The target was a carboxymuconolactone decarboxylase-like domain-containing protein with the sequence: MALINLVEKEEATGRVAEIYDTMLNTMGFIPNAFKVFSPSAHVLDRQFGNLSYFMRHKTLGGKLLAFIRLLVSEQEECRYCIGMNSGILLQYGVLPDQLAEIKANPNLSPLDEKELPLLLFVLKVIRNSNSIEQSDVDELRELGWADGDILDATYHGTAQAAADKIFNAFKIDNEQ

The starting design was a 63-residue minibinder with the sequence: MTEEEREALQQQAKDIHERLQQLKQQLAESDDPDSPESKEARKQLRQLRLEGFQLAQKWFQNN

Structure prediction before any mutation:
């Protein structure tokens, strides 16, 4: 049971109702990861906008982004998001026993030579953002990542960490 | 979680993934996105995705 009152579908009005309707039409349910923001329509709207942007991202693939969210959530100890992003990775053919190994060793993530270093860079930022040096960024540039994509991937990871803290603090439930 | 439960959930995850791929292929091959068959396939796809989330959350609740 979440520690704050969430707006349920039947109570939703205005922008909250519009966002809920969109989620129902596209996903078939309203994730608790979005309901927790519903007491603030403005914050919910920003979270939904970020979802929409990254779902249509032209260079950062969905599998990479799901691994970013999964492994950031592992560091943040957010069991809700570990489960949800593991469920997304199932759609990419990554099964639960594989994910258990990957959580223990992110180098085992089934990503290519360009994507894996970007994932590991984001995890380094989350672990110790002050440890990032020019050589870390230059390595990604040499692999062909544009600065905008490096920033987008890093933002995606840090936004997930911020959201995980909210999910943990308010004790949101697993999906029923 | 017992080892038997873990193995059952792992098999269930494989089954869900395979069915999701079948439904995605069915929708990709359809010429009419508004047909009753396409509408039913999208409904089943959404339900299977939710089942996948619930299974994954159960799997990692104890790991």
């Amino acid at each position: 049971m979440a520690l704050i009152n969430l707006v349920e579908k039947e109570e939703a009005t205005g922008r909250v109702a519009e966002i809920y309707d969109t989620m129902l039409n596209t996903m078939g349910f309203i994730p608790n990861a979005f309901k927790v923001f519903s007491p603030s329509a403005h914050v919910l709207d920003r979270q939904f906008g970020n979802l929409s942007y990254f779902m249509r991202h032209k260079t950062l693939g969905g599998k990479l982004l799901a691994f970013i969210r999964l492994l950031v959530s592992e560091q943040e100890e957010c069991r809700y998001c570990i489960g949800m992003n593991s469920g997304i990775l199932l759609q990419y053919g990554v099964l639960p026993d594989q994910l258990a190994e990957i959580k223990a060793n992110p180098n085992l993530s089934p990503l290519d030579e360009k994507e894996l270093p970007l994932l590991l860079f984001v995890l380094k930022v989350i672990r110790n953002s002050n440890s990032i040096e020019q050589s870390d960024v230059d390595e990604l540039r040499e692999l062909g990542w544009a600065d905008g994509d490096i920033l987008d991937a890093t933002y995606h990871g840090t936004a997930q960490a911020a959201a995980d803290k909210i999910f943990n603090a308010f004790k949101i439930d697993n999906e029923q | 979680m017992t080892e038997e439960e873990r193995e059952a959930l792992q098999q269930q995850a494989k089954d869900i993934h395979e069915r999701l791929q079948q439904l995605k292929q069915q929708l990709a091959e359809s010429d009419d996105p508004d047909s009753p068959e396409s509408k039913e396939a999208r409904k089943q796809l959404r339900q299977l995705r939710l089942e996948g989330f619930q299974l994954a959350q159960k799997w990692f609740q104890n790991n």

The site centered on a helical stretch of the target from Tyr80 to Tyr92, together with Gly93 to Lys103, Met27 to Phe29, and the terminal Asn174 to Gln176. Binder helix 1 lay against target Leu90 to Asp97, while helix 2 crossed target Gly83 and Gly87 and reached the surrounding segments. All structures and binding changes were computed, not measured in the laboratory. Each design was built on the best so far, called the reference, and compared with it.

With the starting design as the reference, the phenylalanine 60 to leucine variant was predicted to perform far worse against the target. Near the end of helix 2, the ring had rested on target Ile82, Ser86, Leu99 and Lys103, whereas leucine reached only Ile82. Binder Arg46 also lost target Met27 and Gly28. Giving up this packing with no new partner at position 60 may explain the loss, and the mutation was discarded.

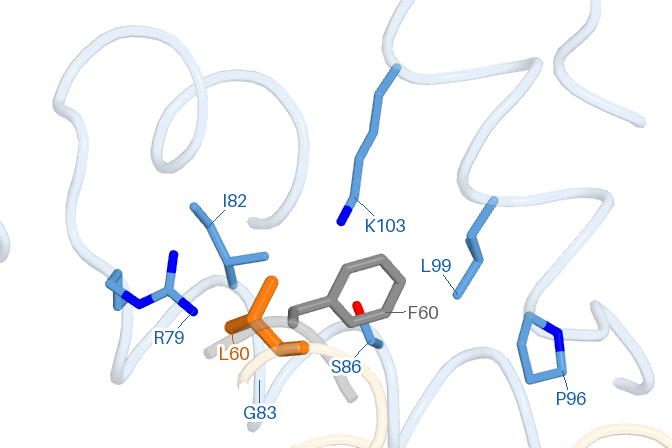
Phenylalanine 60 to leucine, with the old side chain in gray, the new one in orange, and target residues including Ile82, Ser86, Leu99 and Lys103 in blue. Each close-up shows one of several predicted models, with close polar atoms joined by dashes; the text follows the consensus of the predictions, so the two can differ.

The predicted binding outcome for histidine 17 to phenylalanine, relative to the reference, was a wash. In helix 1, histidine had touched target Leu90 and Gly93 and hydrogen-bonded to the Leu90 backbone. Phenylalanine covered target Leu90 through Gly93 but could not form that bond, and binder Gln21 lost its bond to the target Gln91 backbone. Wider packing may have offset the polar losses. The reference was unchanged.

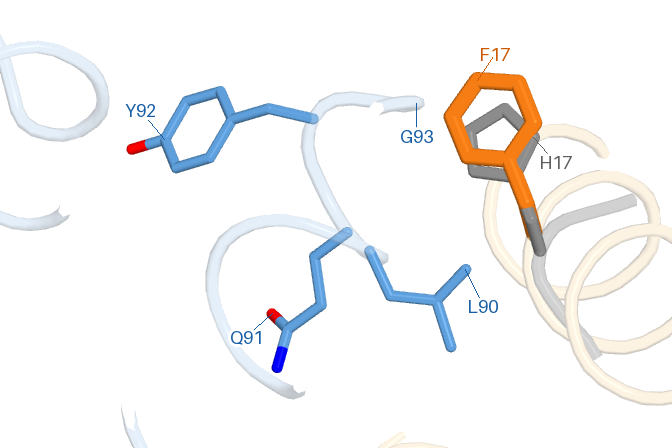
Histidine 17 to phenylalanine, beside target Leu90, Gln91, Tyr92 and Gly93.

The modelled effect of alanine 13 to arginine was neutral for binding. The small helix 1 side chain had sat against target Leu90 and Pro96. With arginine, the binder adopted a different pose, in which the new residue contacted target Asn25 and Thr26 and bonded to the Asn25 backbone. The long side chain probably did not fit the original space, and it was not kept.

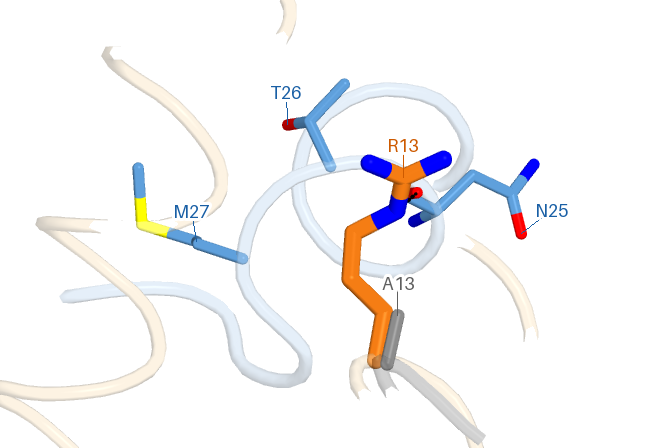
Alanine 13 to arginine, with the old binder superimposed on the new pose near target Asn25, Thr26 and Met27.

As a result of mutating glutamine 10 to asparagine, predicted affinity decreased. The shorter amide in helix 1 preserved the packing and backbone bond with target Asp97, and added a bond to its side chain and contact with Pro96. Elsewhere, however, binder Ile16 lost target Leu90, and binder Gln57 lost its bond to the target Tyr80 backbone. These distant losses may have outweighed the local gains, and glutamine was retained.

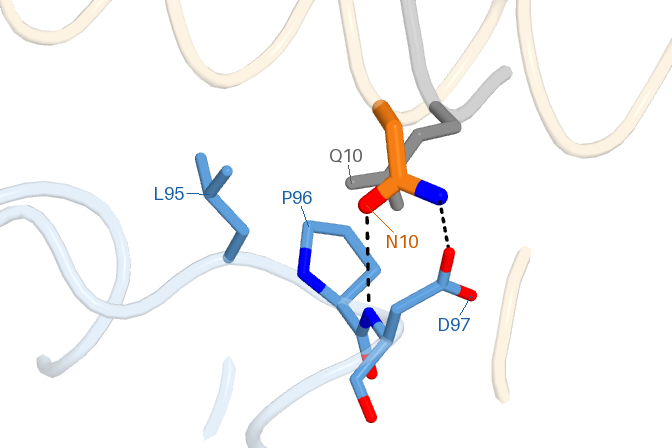
Glutamine 10 to asparagine, beside target Leu95, Pro96 and Asp97.

The computed outcome of combining phenylalanine 53 to isoleucine with glutamine 61 to glutamate was improved engagement of the target. In the middle of helix 2, isoleucine kept the ring's contacts with target Phe29, Met84 and Gly87 and exchanged Ile88 for Glu175. Position 61 only grazed target Arg79 and Asn174, before and after. New hydrogen bonds joined binder His17 to the target Gly93 backbone and binder Lys24 to target Gln91. A smaller hydrophobic residue may have let the helices settle differently, but this design alone could not separate the mutations. Both entered the new reference.

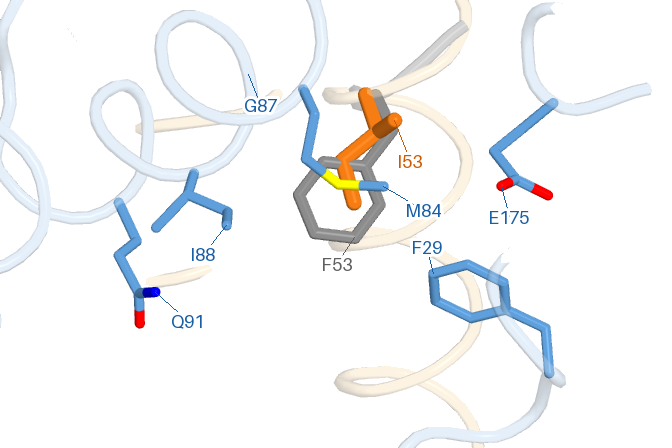
Phenylalanine 53 to isoleucine, among target Phe29, Met84, Gly87, Ile88 and Glu175.

Under the paired mutations histidine 17 to methionine and isoleucine 53 to glutamate, predicted affinity moved sharply downward. The binder could not be placed reliably, so its new contacts were unknown. Methionine could not reproduce histidine's bonds to the target Leu90 and Gly93 backbone, and glutamate would bring a charge against nonpolar target Phe29 and Met84. Either or both could have been responsible, and neither was kept.

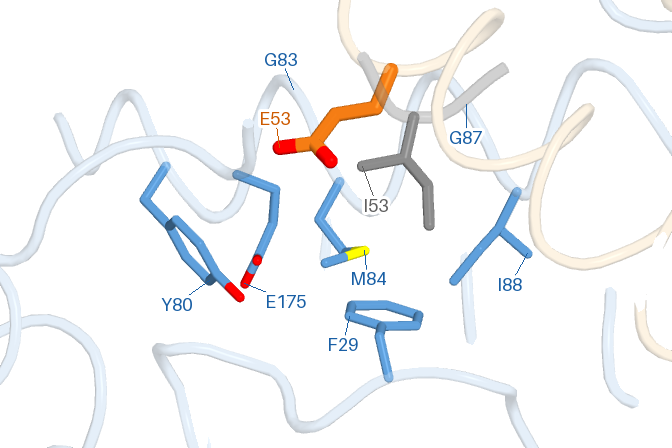
Isoleucine 53 to glutamate, with target residues including Phe29, Met84, Gly87 and Ile88.

Against the target, the glutamine 57 to asparagine variant was predicted to perform far worse than the reference. From helix 2, glutamine had bonded to the backbones of target Tyr80 and Glu175 while lying against Gly83 and Asn174. Asparagine kept only the Asn174 contact, and binder Ile53 and Gln54 lost target Phe29 and Glu175, respectively. An amide one methylene shorter apparently could not bridge the target's helix and tail. Glutamine stayed.

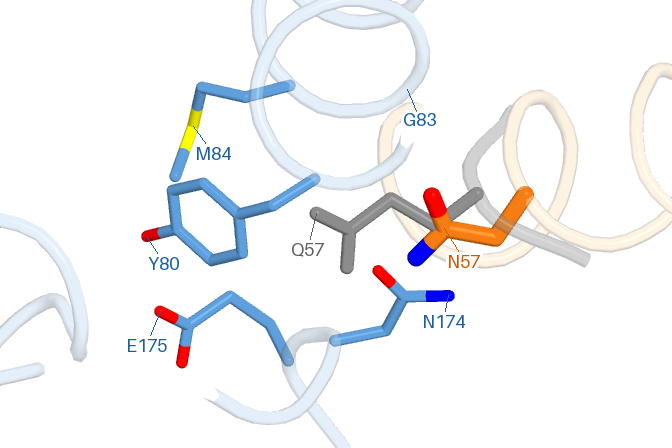
Glutamine 57 to asparagine, with target Tyr80, Gly83, Met84, Asn174 and Glu175.

For leucine 20 to glutamate, the modelled binding outcome was about level with the reference. Both side chains reached target Gln91 from helix 1. Binder Ile16 and His17 gained packing on target Leu90, while hydrogen bonds from binder His17, Gln21 and Lys24 to target Gly93 or Gln91 disappeared. The position seemed to tolerate charge, perhaps because its partner was polar, but the mutation was not adopted.

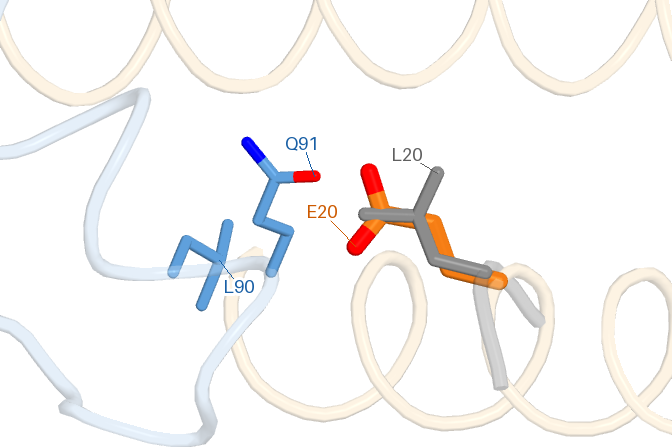
Leucine 20 to glutamate, beside target Leu90 and Gln91.

The predicted effect of reverting isoleucine 53 to phenylalanine was strongly unfavorable for binding. The ring regained target Ile88 in place of Glu175, and some earlier packing returned elsewhere, but the bonds from binder His17 to target Gly93 and from binder Lys24 to target Gln91 were lost. Because binder Glu61 remained, this design showed that the earlier gain depended on isoleucine. The compact, branched side chain probably fitted better over target Gly87, and it stayed in the reference.

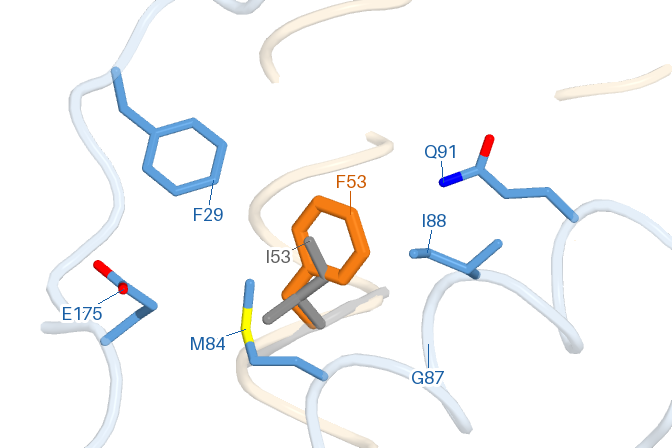
Isoleucine 53 to phenylalanine, among target Phe29, Met84, Gly87, Ile88 and Glu175.

After the joint mutations glutamine 10 to isoleucine and leucine 50 to lysine, computed affinity held. Binder Ile10 lay against target Pro96 and Asp97 without glutamine's backbone bond. In helix 2, Lys50 touched target Phe29 as leucine had, presumably through its aliphatic stem. Binder Trp59 gained target Asp97, while binder Ala13 lost target Pro96. Preserved packing may have sufficed, although opposing effects could not be excluded. Neither mutation was carried forward.

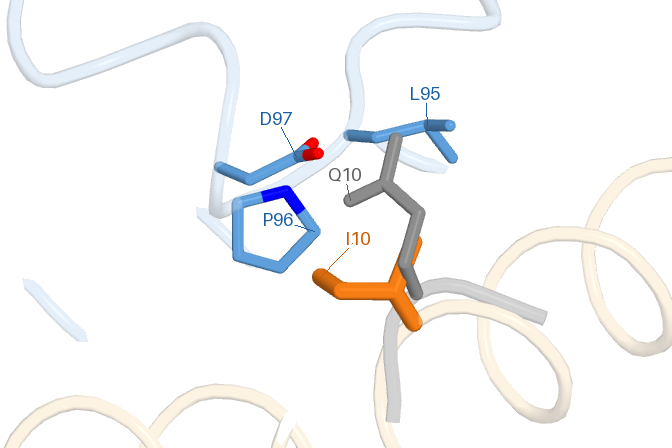
Glutamine 10 to isoleucine, beside target Leu95, Pro96 and Asp97.

When histidine 17 to phenylalanine was repeated in the reference carrying Ile53 and Glu61, the predicted outcome for target engagement was an improvement. The ring replaced histidine's backbone bonds with packing across target Leu90, Gln91 and Gly93. Binder Ile16 gained target Leu90 and binder Phe60 gained target Leu99, although binder Lys24 lost its bond to the target Gln91 side chain. Unlike the starting design, this reference had lacked packing from positions 16 and 17 on target Leu90, which may explain why the mutation now helped. This design became the reference.

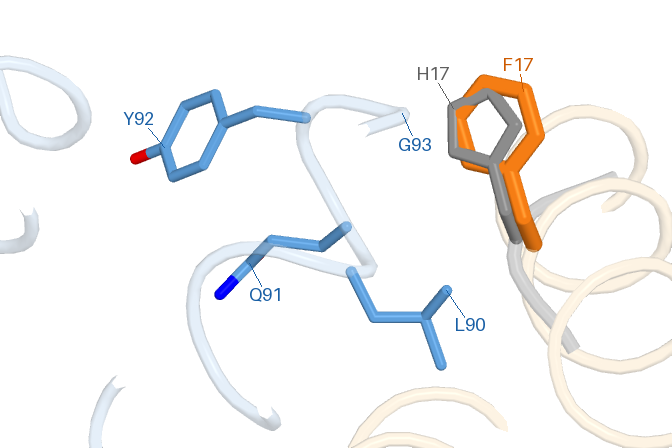
Histidine 17 to phenylalanine, with target Leu90, Gln91, Tyr92 and Gly93.

Under glutamate 7 to glutamine, the expected affinity did not move appreciably. Neither residue made a lasting contact with the target from this early part of helix 1, so the charge probably mattered little. The reference stood.

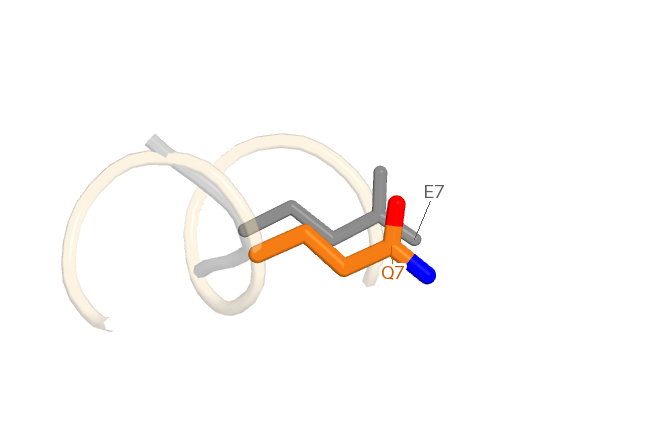
Glutamate 7 to glutamine, with no target residue near enough to be drawn.

The phenylalanine 17 to threonine variant was predicted to perform on par with the reference. Threonine gave up target Gln91 and Gly93 but still touched Leu90 and bonded to its backbone, while binder Ile16 lost that same target residue. A hydrogen bond from the hydroxyl may have compensated for the smaller surface, suggesting that a ring was not essential. Phenylalanine was retained.

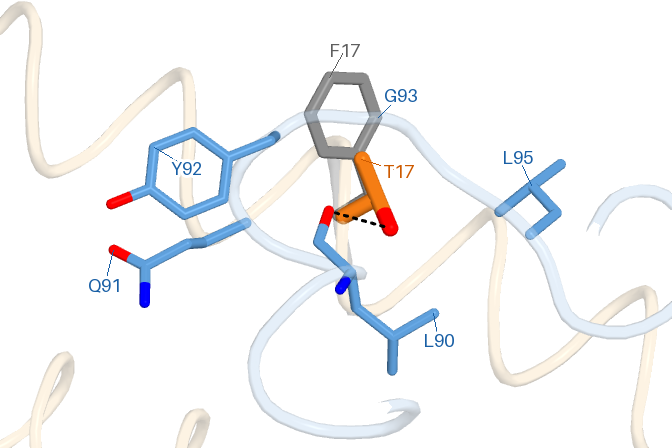
Phenylalanine 17 to threonine, beside target Leu90, Gln91, Tyr92, Gly93 and Leu95.

Compared with the reference, the computed binding outcome for lysine 24 to threonine was neither a gain nor a loss. Lysine had reached from helix 1 to bond with the target Gln91 backbone, whereas threonine made no persistent contact, and binder Ile16 again lost target Leu90. Both interactions appeared dispensable, and the reference was left as it was.

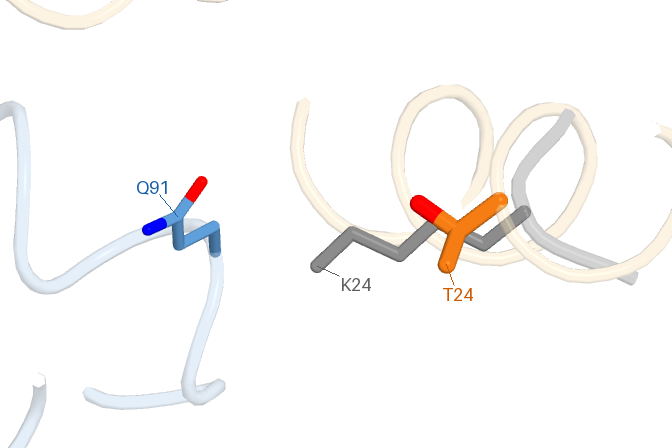
Lysine 24 to threonine, near target Gln91.

For phenylalanine 17 to proline, the modelled effect on binding was strongly unfavorable. Proline still touched target Leu90 and Gly93, but not Gln91. Further along helix 1, Gln10 lost its packing and bond with target Asp97, and Ala13 lost target Leu90. Proline lacks a backbone amide hydrogen and probably distorted the helix, a cost that new contacts from binder Phe60 and Glu61 did not appear to offset. The mutation was discarded.

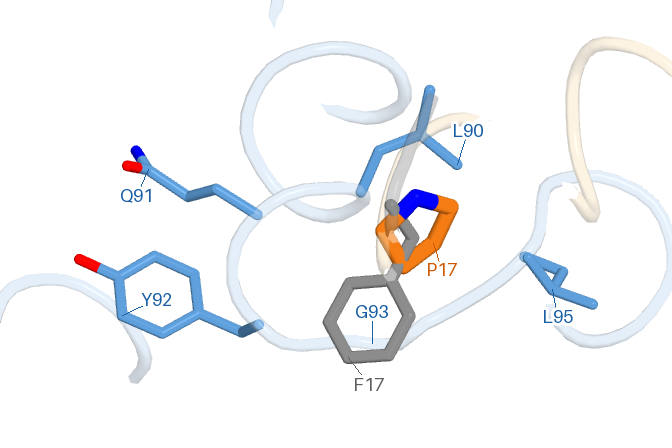
Phenylalanine 17 to proline, beside target Leu90, Gln91, Tyr92, Gly93 and Leu95.

As a result of mutating phenylalanine 60 to threonine, predicted affinity increased. Threonine kept target Ile82 and released Ser86 and Leu99, but it also lay against target Arg79 and bonded to it through its own backbone. Binder Glu61 gained a bond to target Asn174, and binder Leu9 and Gln10 gained target Pro96 and Leu95, respectively. Leucine at position 60 had shed packing without engaging target Arg79, so the new interactions seemed a likelier cause than smaller size alone, although the two mutations were made in different references. This design became the reference.

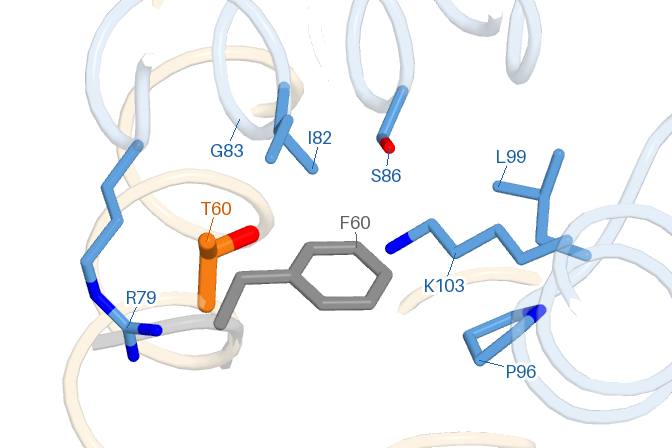
Phenylalanine 60 to threonine, with target residues including Arg79, Ile82, Ser86 and Leu99.

The best design overall carried histidine 17 to phenylalanine, phenylalanine 53 to isoleucine, phenylalanine 60 to threonine and glutamine 61 to glutamate. It was predicted to bind far better than the starting design, with a confidently modelled interface. Its sequence was: MTEEEREALQQQAKDIFERLQQLKQQLAESDDPDSPESKEARKQLRQLRLEGIQLAQKWTENN

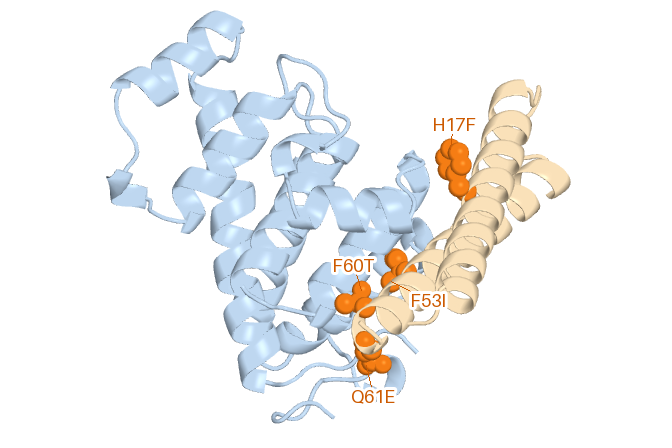
The whole final complex, with the target in pale blue, the binder in pale orange, and the side chains that differ from the start as orange spheres.

Taken together, the predictions favored an interface carried by binder positions 53, 57 and 60 in helix 2 and position 17 in helix 1. Position 53 was best served by a compact hydrophobic side chain against target Phe29, Met84 and Gly87, and position 57 by an amide with glutamine's reach to the target Tyr80 and Glu175 backbones. At position 60 they favored threonine, engaging target Arg79 and Ile82. At position 17, once Ile53 and Glu61 were present, they favored phenylalanine across target Leu90 to Gly93, with threonine about as good. Binder positions 7, 20 and 24 tolerated the substitutions tried. The predictions argued against asparagine at 10 or 57, proline at 17, leucine at 60, a return to phenylalanine at 53, and glutamate at 53 combined with methionine at 17.